Engineer: The target is a SAV-6107-like HEPN domain-containing protein from unclassified Chloroflexota: MRDLADAEVAGLSPDRRFLIAYEAALTLATVPLFCAGYETHGAGHHWVTFQLLPHFMGEAISEVATYFESCRTKRNVGTYDRGGEISETEAGELTAEVSDFKTQVENWLRAVHPEYT

The starting binder is an antibody Fv: VH: EVQLQESGPSLVKPSQTLSLTCSVTGDSIEYYLVSWIRKFPGNKLEYMGYITDEDDTYYHPSLKSRISITRDTSKNQYYLQLNSVTTEDTATYYCARFPRDYWGQGTSVTVSS VL: DIVLTQSPATLSVTPGDSVSLSCRASQSVGFNLHWYQQKSHESPRLLIKYASKRDSGIPSRFSGSGSGTDFTLSINSVETEDFGMYFCQQVTRLPKTFGGGTKLEIK

How does it sit?

Analyst: Every structure and binding effect here comes from a model, with no assay behind it. H: and L: mark the heavy and light chains, target residues have no prefix, and numbering is sequential along each chain.

The Fv lies across a helical surface rich in acidic residues. In CDR-H3, H:F98 rests against E63, V64, Y67 and E97, while H:R97 forms a salt bridge with E93. H:Y32 hydrogen-bonds to K74, and H:D53 to S70. From the light chain, L:K49 and L:K53 pair with D100, and L:K96 with E63.

Engineer: Does the L:T92N mutant show enhanced affinity over the starting design?

Analyst: Yes, predicted affinity is enhanced. The CDR-L3 threonine only brushes G58, E59 and A60, whereas the asparagine makes a backbone-to-backbone hydrogen bond with A60. H:Y47 loses its bond to E63. A backbone bond needs no particular side chain, so the explanation is uncertain. This becomes the working design.

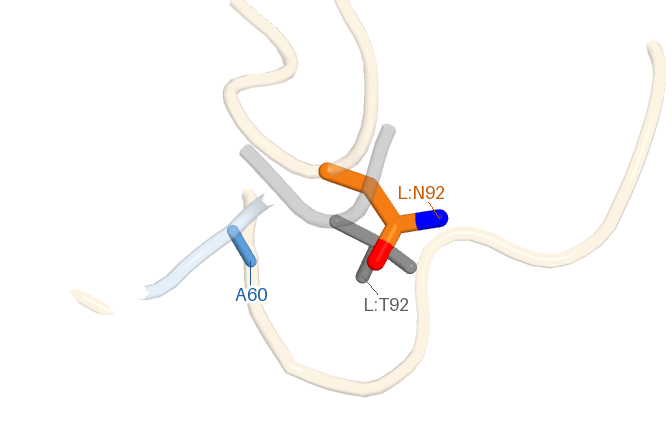
L:T92N beside A60, with the old side chain gray, the new one orange and target residues blue. In every panel, a dashed line is a polar contact in that particular model; some don't hold up in repeat predictions, and the text doesn't count them.

Engineer: Does H:L33Q+H:D53F leave affinity intact?

Analyst: Predicted affinity actually increases. In CDR-H1, glutamine hydrogen-bonds to E63, where leucine only packed. In CDR-H2, phenylalanine trades aspartate's hydrogen bond to S70 for packing against T66, E69 and S70. H:Y32 also replaces H:Y102 in bonding to E93. A polar partner for E63 and less negative charge near E69 could each help, but this mutant cannot separate them. Both substitutions join the working design.

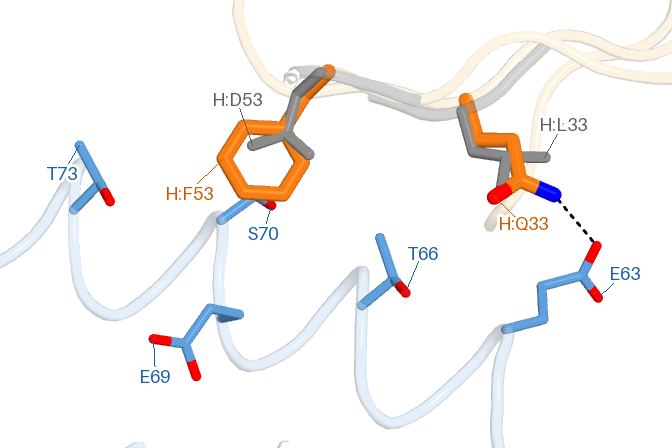
H:L33Q+H:D53F with E63, T66, E69, S70 and T73.

Engineer: Can you tell me whether H:Y102H improves or worsens binding?

Analyst: Neither; it looks neutral in the model. The CDR-H3 tyrosine grazes T89 and E93. Histidine gains a hydrogen bond to E93 as H:Y32 loses its own, which may be an even exchange. The tyrosine stays.

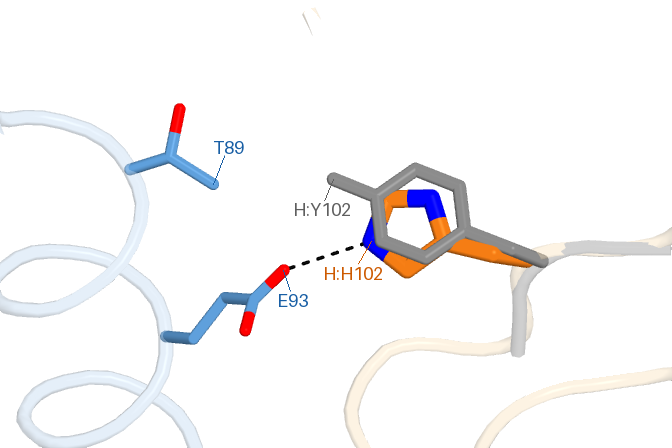
H:Y102H with T89 and E93.

Engineer: Before I put H:F98D on the order sheet, does it hurt binding?

Analyst: Yes, predicted binding suffers. The ring's packing against V64, Y67 and E97 disappears, and aspartate sits against E63, like charge beside like charge. H:P99 gains contact with E63, but H:Q33 loses its bond there. Repulsion is a plausible cause, perhaps with lost packing. The working design keeps H:F98.

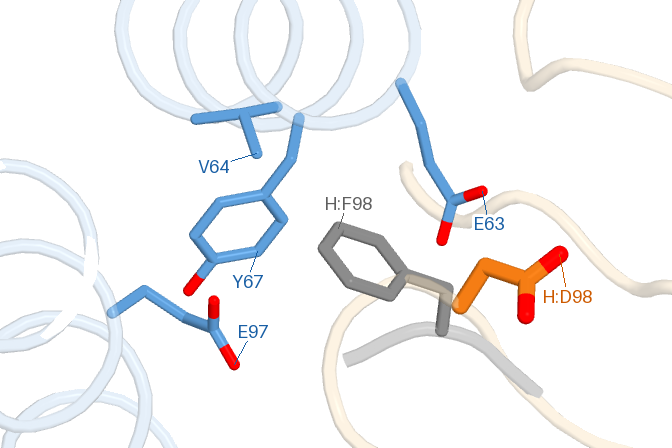
H:F98D with E63, V64, Y67 and E97.

Engineer: Does H:R97F make the Fv a less effective binder?

Analyst: Yes, less effective, by prediction. Arginine's salt bridge with E93 goes, and phenylalanine finds no lasting contact. H:Y32 also loses its bond to K74. New packing by H:Y32 on E93 and H:Q33 on E63 apparently cannot compensate, so the substitution is dropped.

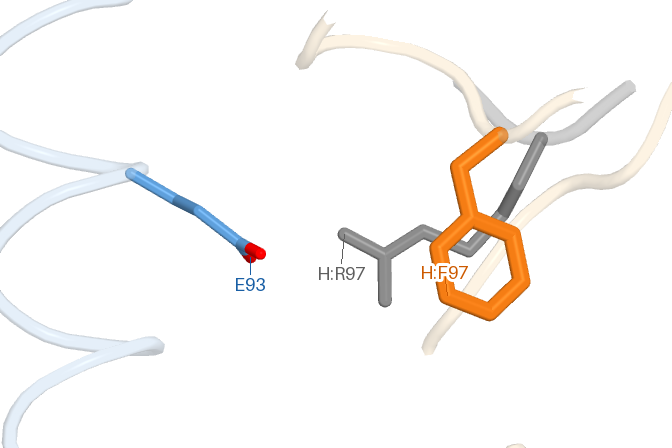
H:R97F with E93.

Engineer: Does L:F31S compromise recognition of the target?

Analyst: No, modelled recognition is essentially unaffected. The CDR-L1 ring lies against N107, which serine hardly reaches, suggesting that this packing contributes little. The working design is unchanged.

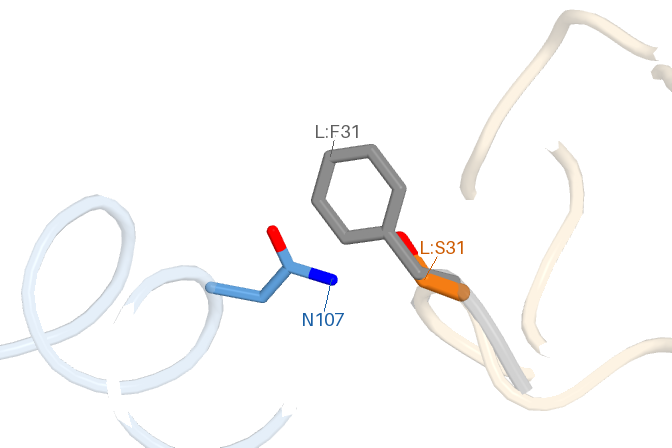
L:F31S with N107.

Engineer: Does H:R97Y+L:K49H show enhanced affinity over the working design?

Analyst: No, computed affinity is diminished. Tyrosine packs against E93 and hydrogen-bonds to it, and the framework histidine hydrogen-bonds to D100, but each replaces a salt bridge. H:Y32 loses its bonds to K74 and E93, while H:R100 gains salt bridges with E97 and D100. The original charge pairs seem worth more than these replacements, though each substitution's share is unclear. Neither is kept.

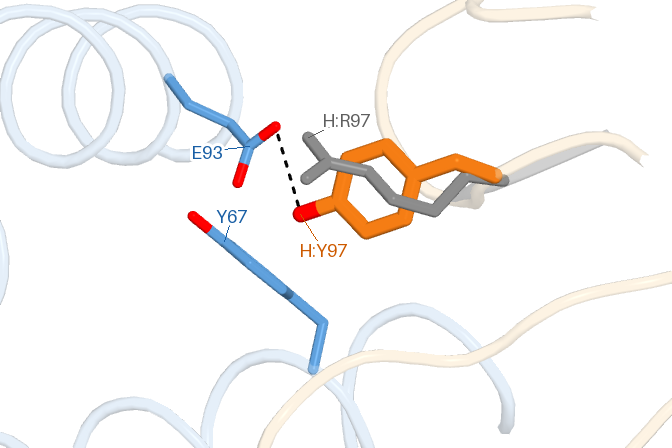
H:R97Y with Y67 and E93.

Engineer: Does H:R100G leave affinity intact?

Analyst: Yes, affinity is predicted to be intact. In the working design this CDR-H3 arginine leans on E93 without a salt bridge; glycine merely skims E97. H:Y102 takes over the E93 hydrogen bond from H:Y32. The arginine looks dispensable, but with no gain from removing it, it stays.

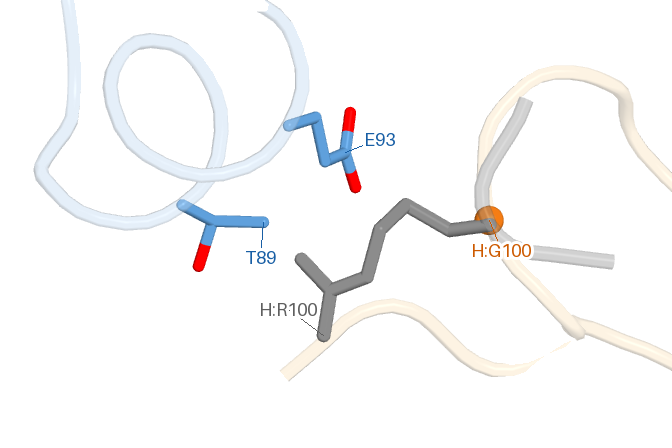
H:R100G with T89 and E93.

Engineer: Does L:L94I improve or worsen binding?

Analyst: Neither; the prediction is neutral. Both isomers pack against E59 from CDR-L3 and hold it through a backbone hydrogen bond, so the position of the branch seems unimportant. Leucine remains.

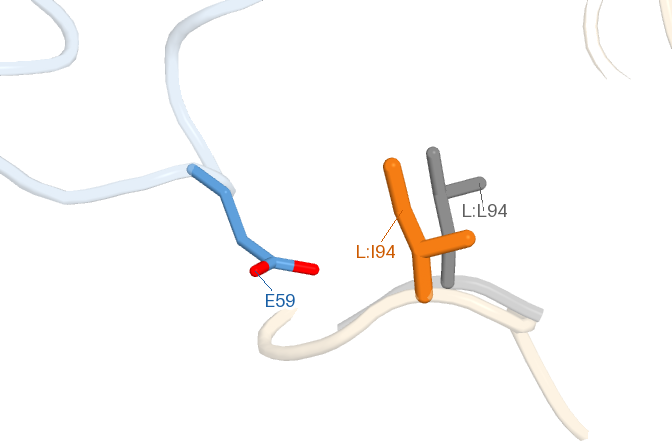
L:L94I with E59.

Engineer: Before I order H:F53D+L:N92T, tell me: does it hurt binding?

Analyst: Yes, binding is expected to suffer. Both substitutions restore starting residues. Aspartate regains the S70 hydrogen bond but gives up the ring's packing on T66, E69 and S70. H:Y31 loses its backbone bond to S70, and the E93 bond passes from H:Y32 to H:Y102.

Here threonine makes the backbone bond with A60, while the working design's asparagine only brushes E59 and A60, so that bond is not specific to asparagine. Returning an acid near E69 may be the cost, though it is not isolated. Neither reversion is kept.

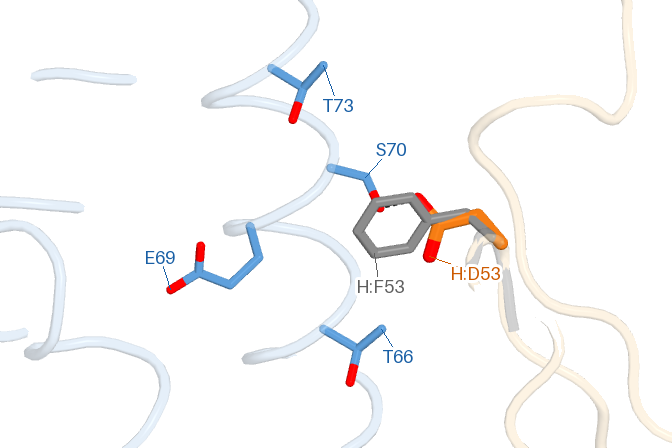
H:F53D with T66, E69, S70 and T73.

Engineer: Does H:R100K render the binder less effective?

Analyst: No, it is about equally effective in the model. Lysine preserves the positive charge and rests on E93 as arginine does, with H:Y102 again bonding to E93 in place of H:Y32. The working design stands.

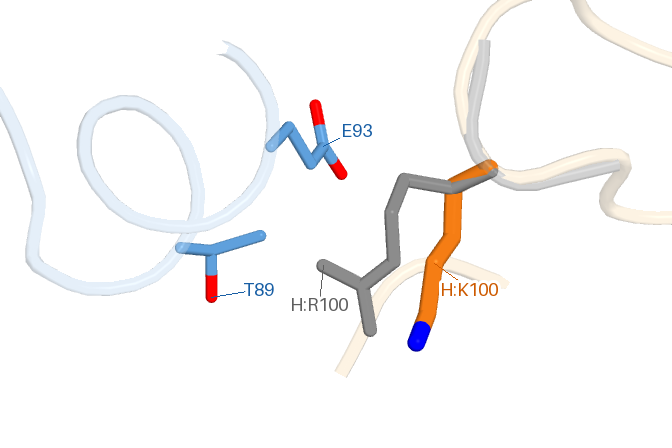
H:R100K with T89 and E93.

Engineer: Does L:R93K+L:L94S compromise recognition?

Analyst: No, predicted recognition is unaffected. Either basic residue at L:93 makes only glancing contact with E59. Serine at L:94 retains the backbone bond to E59 and swaps leucine's packing for another hydrogen bond, apparently a fair trade. Neither is carried forward.

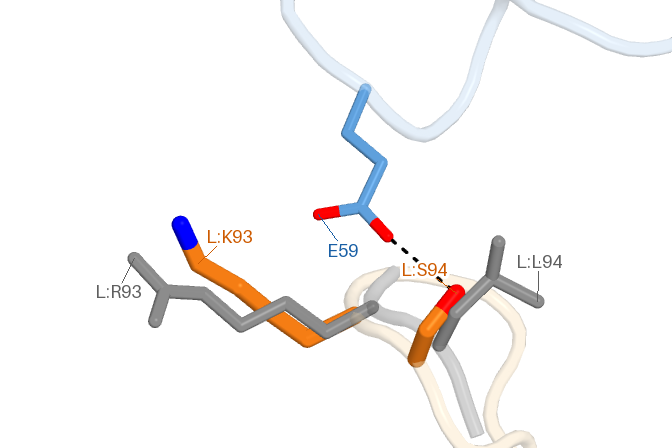
L:R93K+L:L94S with E59.

Engineer: Does the L:Y50F mutant show enhanced affinity?

Analyst: No, computed affinity is comparable. Removing this CDR-L2 hydroxyl removes a hydrogen bond to Q104, while the ring still lies against D100 and Q104. That bond probably adds little, perhaps because water can replace it. Tyrosine stays.

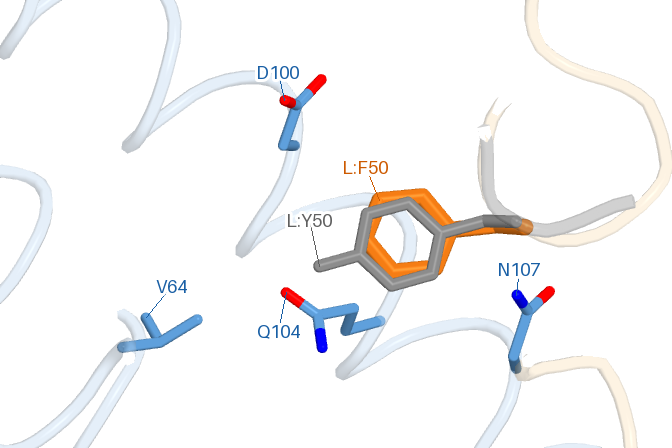
L:Y50F with V64, D100, Q104 and N107.

Engineer: Does L:R93S leave affinity intact?

Analyst: Yes, modelled affinity is intact. Serine, like arginine, scarcely meets E59, and L:N92 recovers its backbone bond with A60. A positive charge so loosely engaged appears to matter little. The working design does not change.

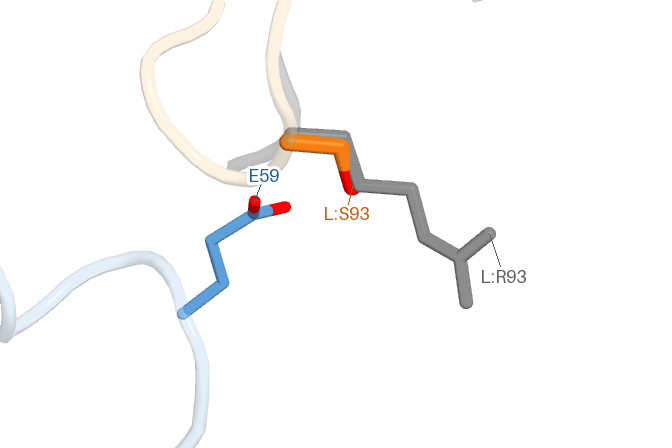
L:R93S with E59.

Engineer: Can you tell me whether H:F98R+H:R100K improves or worsens binding?

Analyst: Neither; it is predicted to be neutral. Arginine at H:98 gives up the ring's broad packing and only grazes E63 and E97, while lysine at H:100 still rests on E93. H:Q33 gains packing on E63, and the E93 bond shifts from H:Y32 to H:Y102.

Since H:R100K alone is neutral, the ring seems replaceable. A positive charge among these glutamates may offset lost packing, whereas aspartate would add repulsion. Neither substitution is adopted.

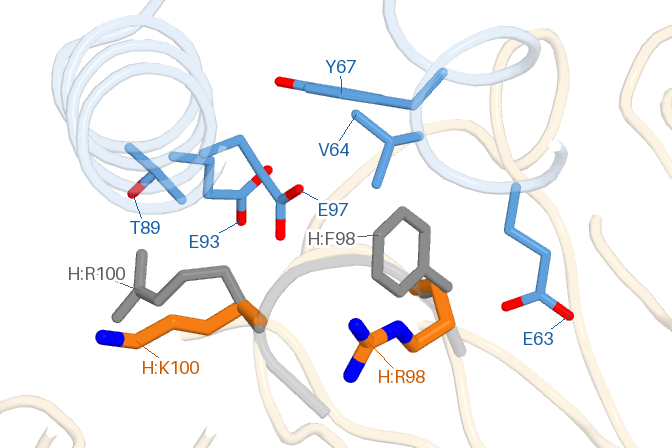
H:F98R+H:R100K with E63, V64, Y67, T89, E93 and E97.

Engineer: Before H:R100E+L:K49R goes on the order sheet, does it hurt binding?

Analyst: Yes, predicted binding suffers badly. Glutamate at H:100 loses the packing on E93 and finds no stable partner. Arginine at L:49 keeps the salt bridge to D100 but loses lysine's packing there. H:Y32 loses its E93 bond, and H:Y50 gains contact with E63.

Because glycine and lysine are tolerated at H:100, I suspect repulsion from E93 and E97. The bulkier arginine at L:49 could also contribute. Both are discarded.

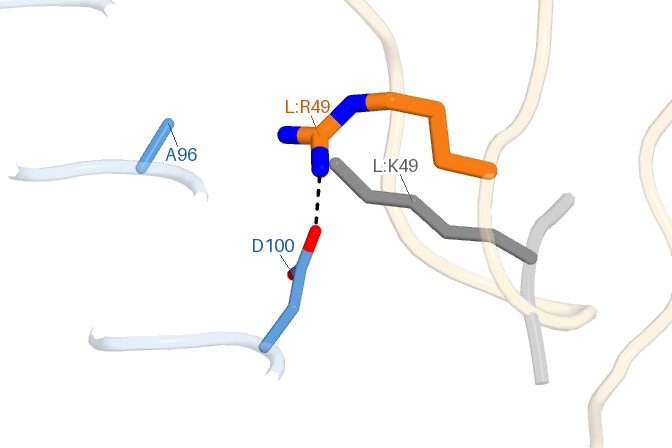
L:K49R with A96 and D100.

Engineer: Does H:F53N render the binder less effective?

Analyst: No, it is predicted to be about equally effective. Asparagine only brushes T66 and S70, H:T52 loses its packing on T66, and H:Y102 takes the E93 bond from H:Y32. Asparagine resembles aspartate without the charge, so any earlier benefit at H:53 may owe more to removing an acid than to adding a ring. Phenylalanine stays.

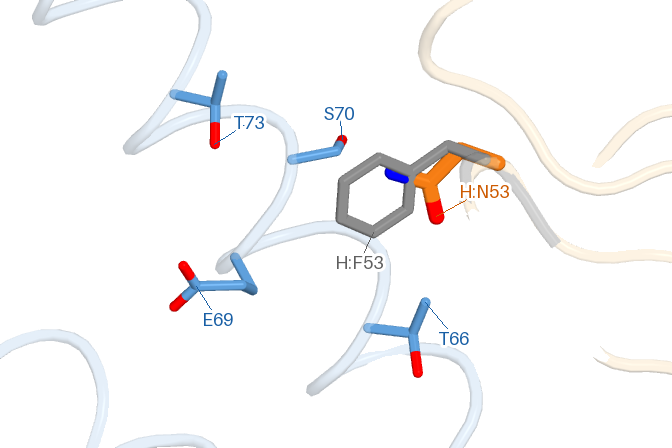
H:F53N with T66, E69, S70 and T73.

Engineer: Which design comes out best overall?

Analyst: The one carrying H:L33Q+H:D53F+L:T92N: VH: EVQLQESGPSLVKPSQTLSLTCSVTGDSIEYYQVSWIRKFPGNKLEYMGYITFEDDTYYHPSLKSRISITRDTSKNQYYLQLNSVTTEDTATYYCARFPRDYWGQGTSVTVSS VL: DIVLTQSPATLSVTPGDSVSLSCRASQSVGFNLHWYQQKSHESPRLLIKYASKRDSGIPSRFSGSGSGTDFTLSINSVETEDFGMYFCQQVNRLPKTFGGGTKLEIK

It is predicted to bind far better than the starting design, and its interface is modelled with confidence.

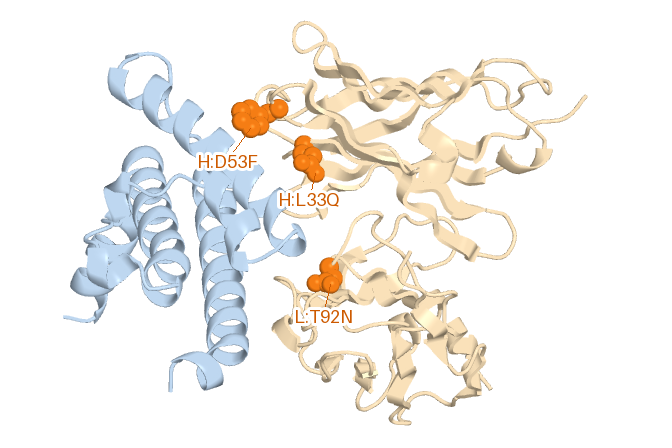
The whole final complex, with the target pale blue, the binder pale orange and the side chains of H:Q33, H:F53 and L:N92 as orange spheres.

Engineer: So what does this target want from a binder?

Analyst: The predictions favor positive charges that pair directly with its acids. H:R97 against E93 has the clearest support. Lysine is the safest choice at L:49, facing D100, although it changes only alongside other substitutions. L:K53 and L:K96 also form salt bridges, but their importance is untested.

They also favor a hydrogen-bonding glutamine at H:33 together with an uncharged residue at H:53, and asparagine at L:92, for reasons the contacts leave unclear. H:98 suits a broadly packing phenylalanine and appears to tolerate arginine. There is latitude at L:31, L:93, L:94 and H:102, L:Y50 can spare its hydroxyl, and H:100 accepts glycine or lysine.

Avoid trading the salt bridges to E93 and D100 for aromatic side chains, and avoid acids at H:98 and probably at H:53 and H:100, where they would face the target's own glutamates.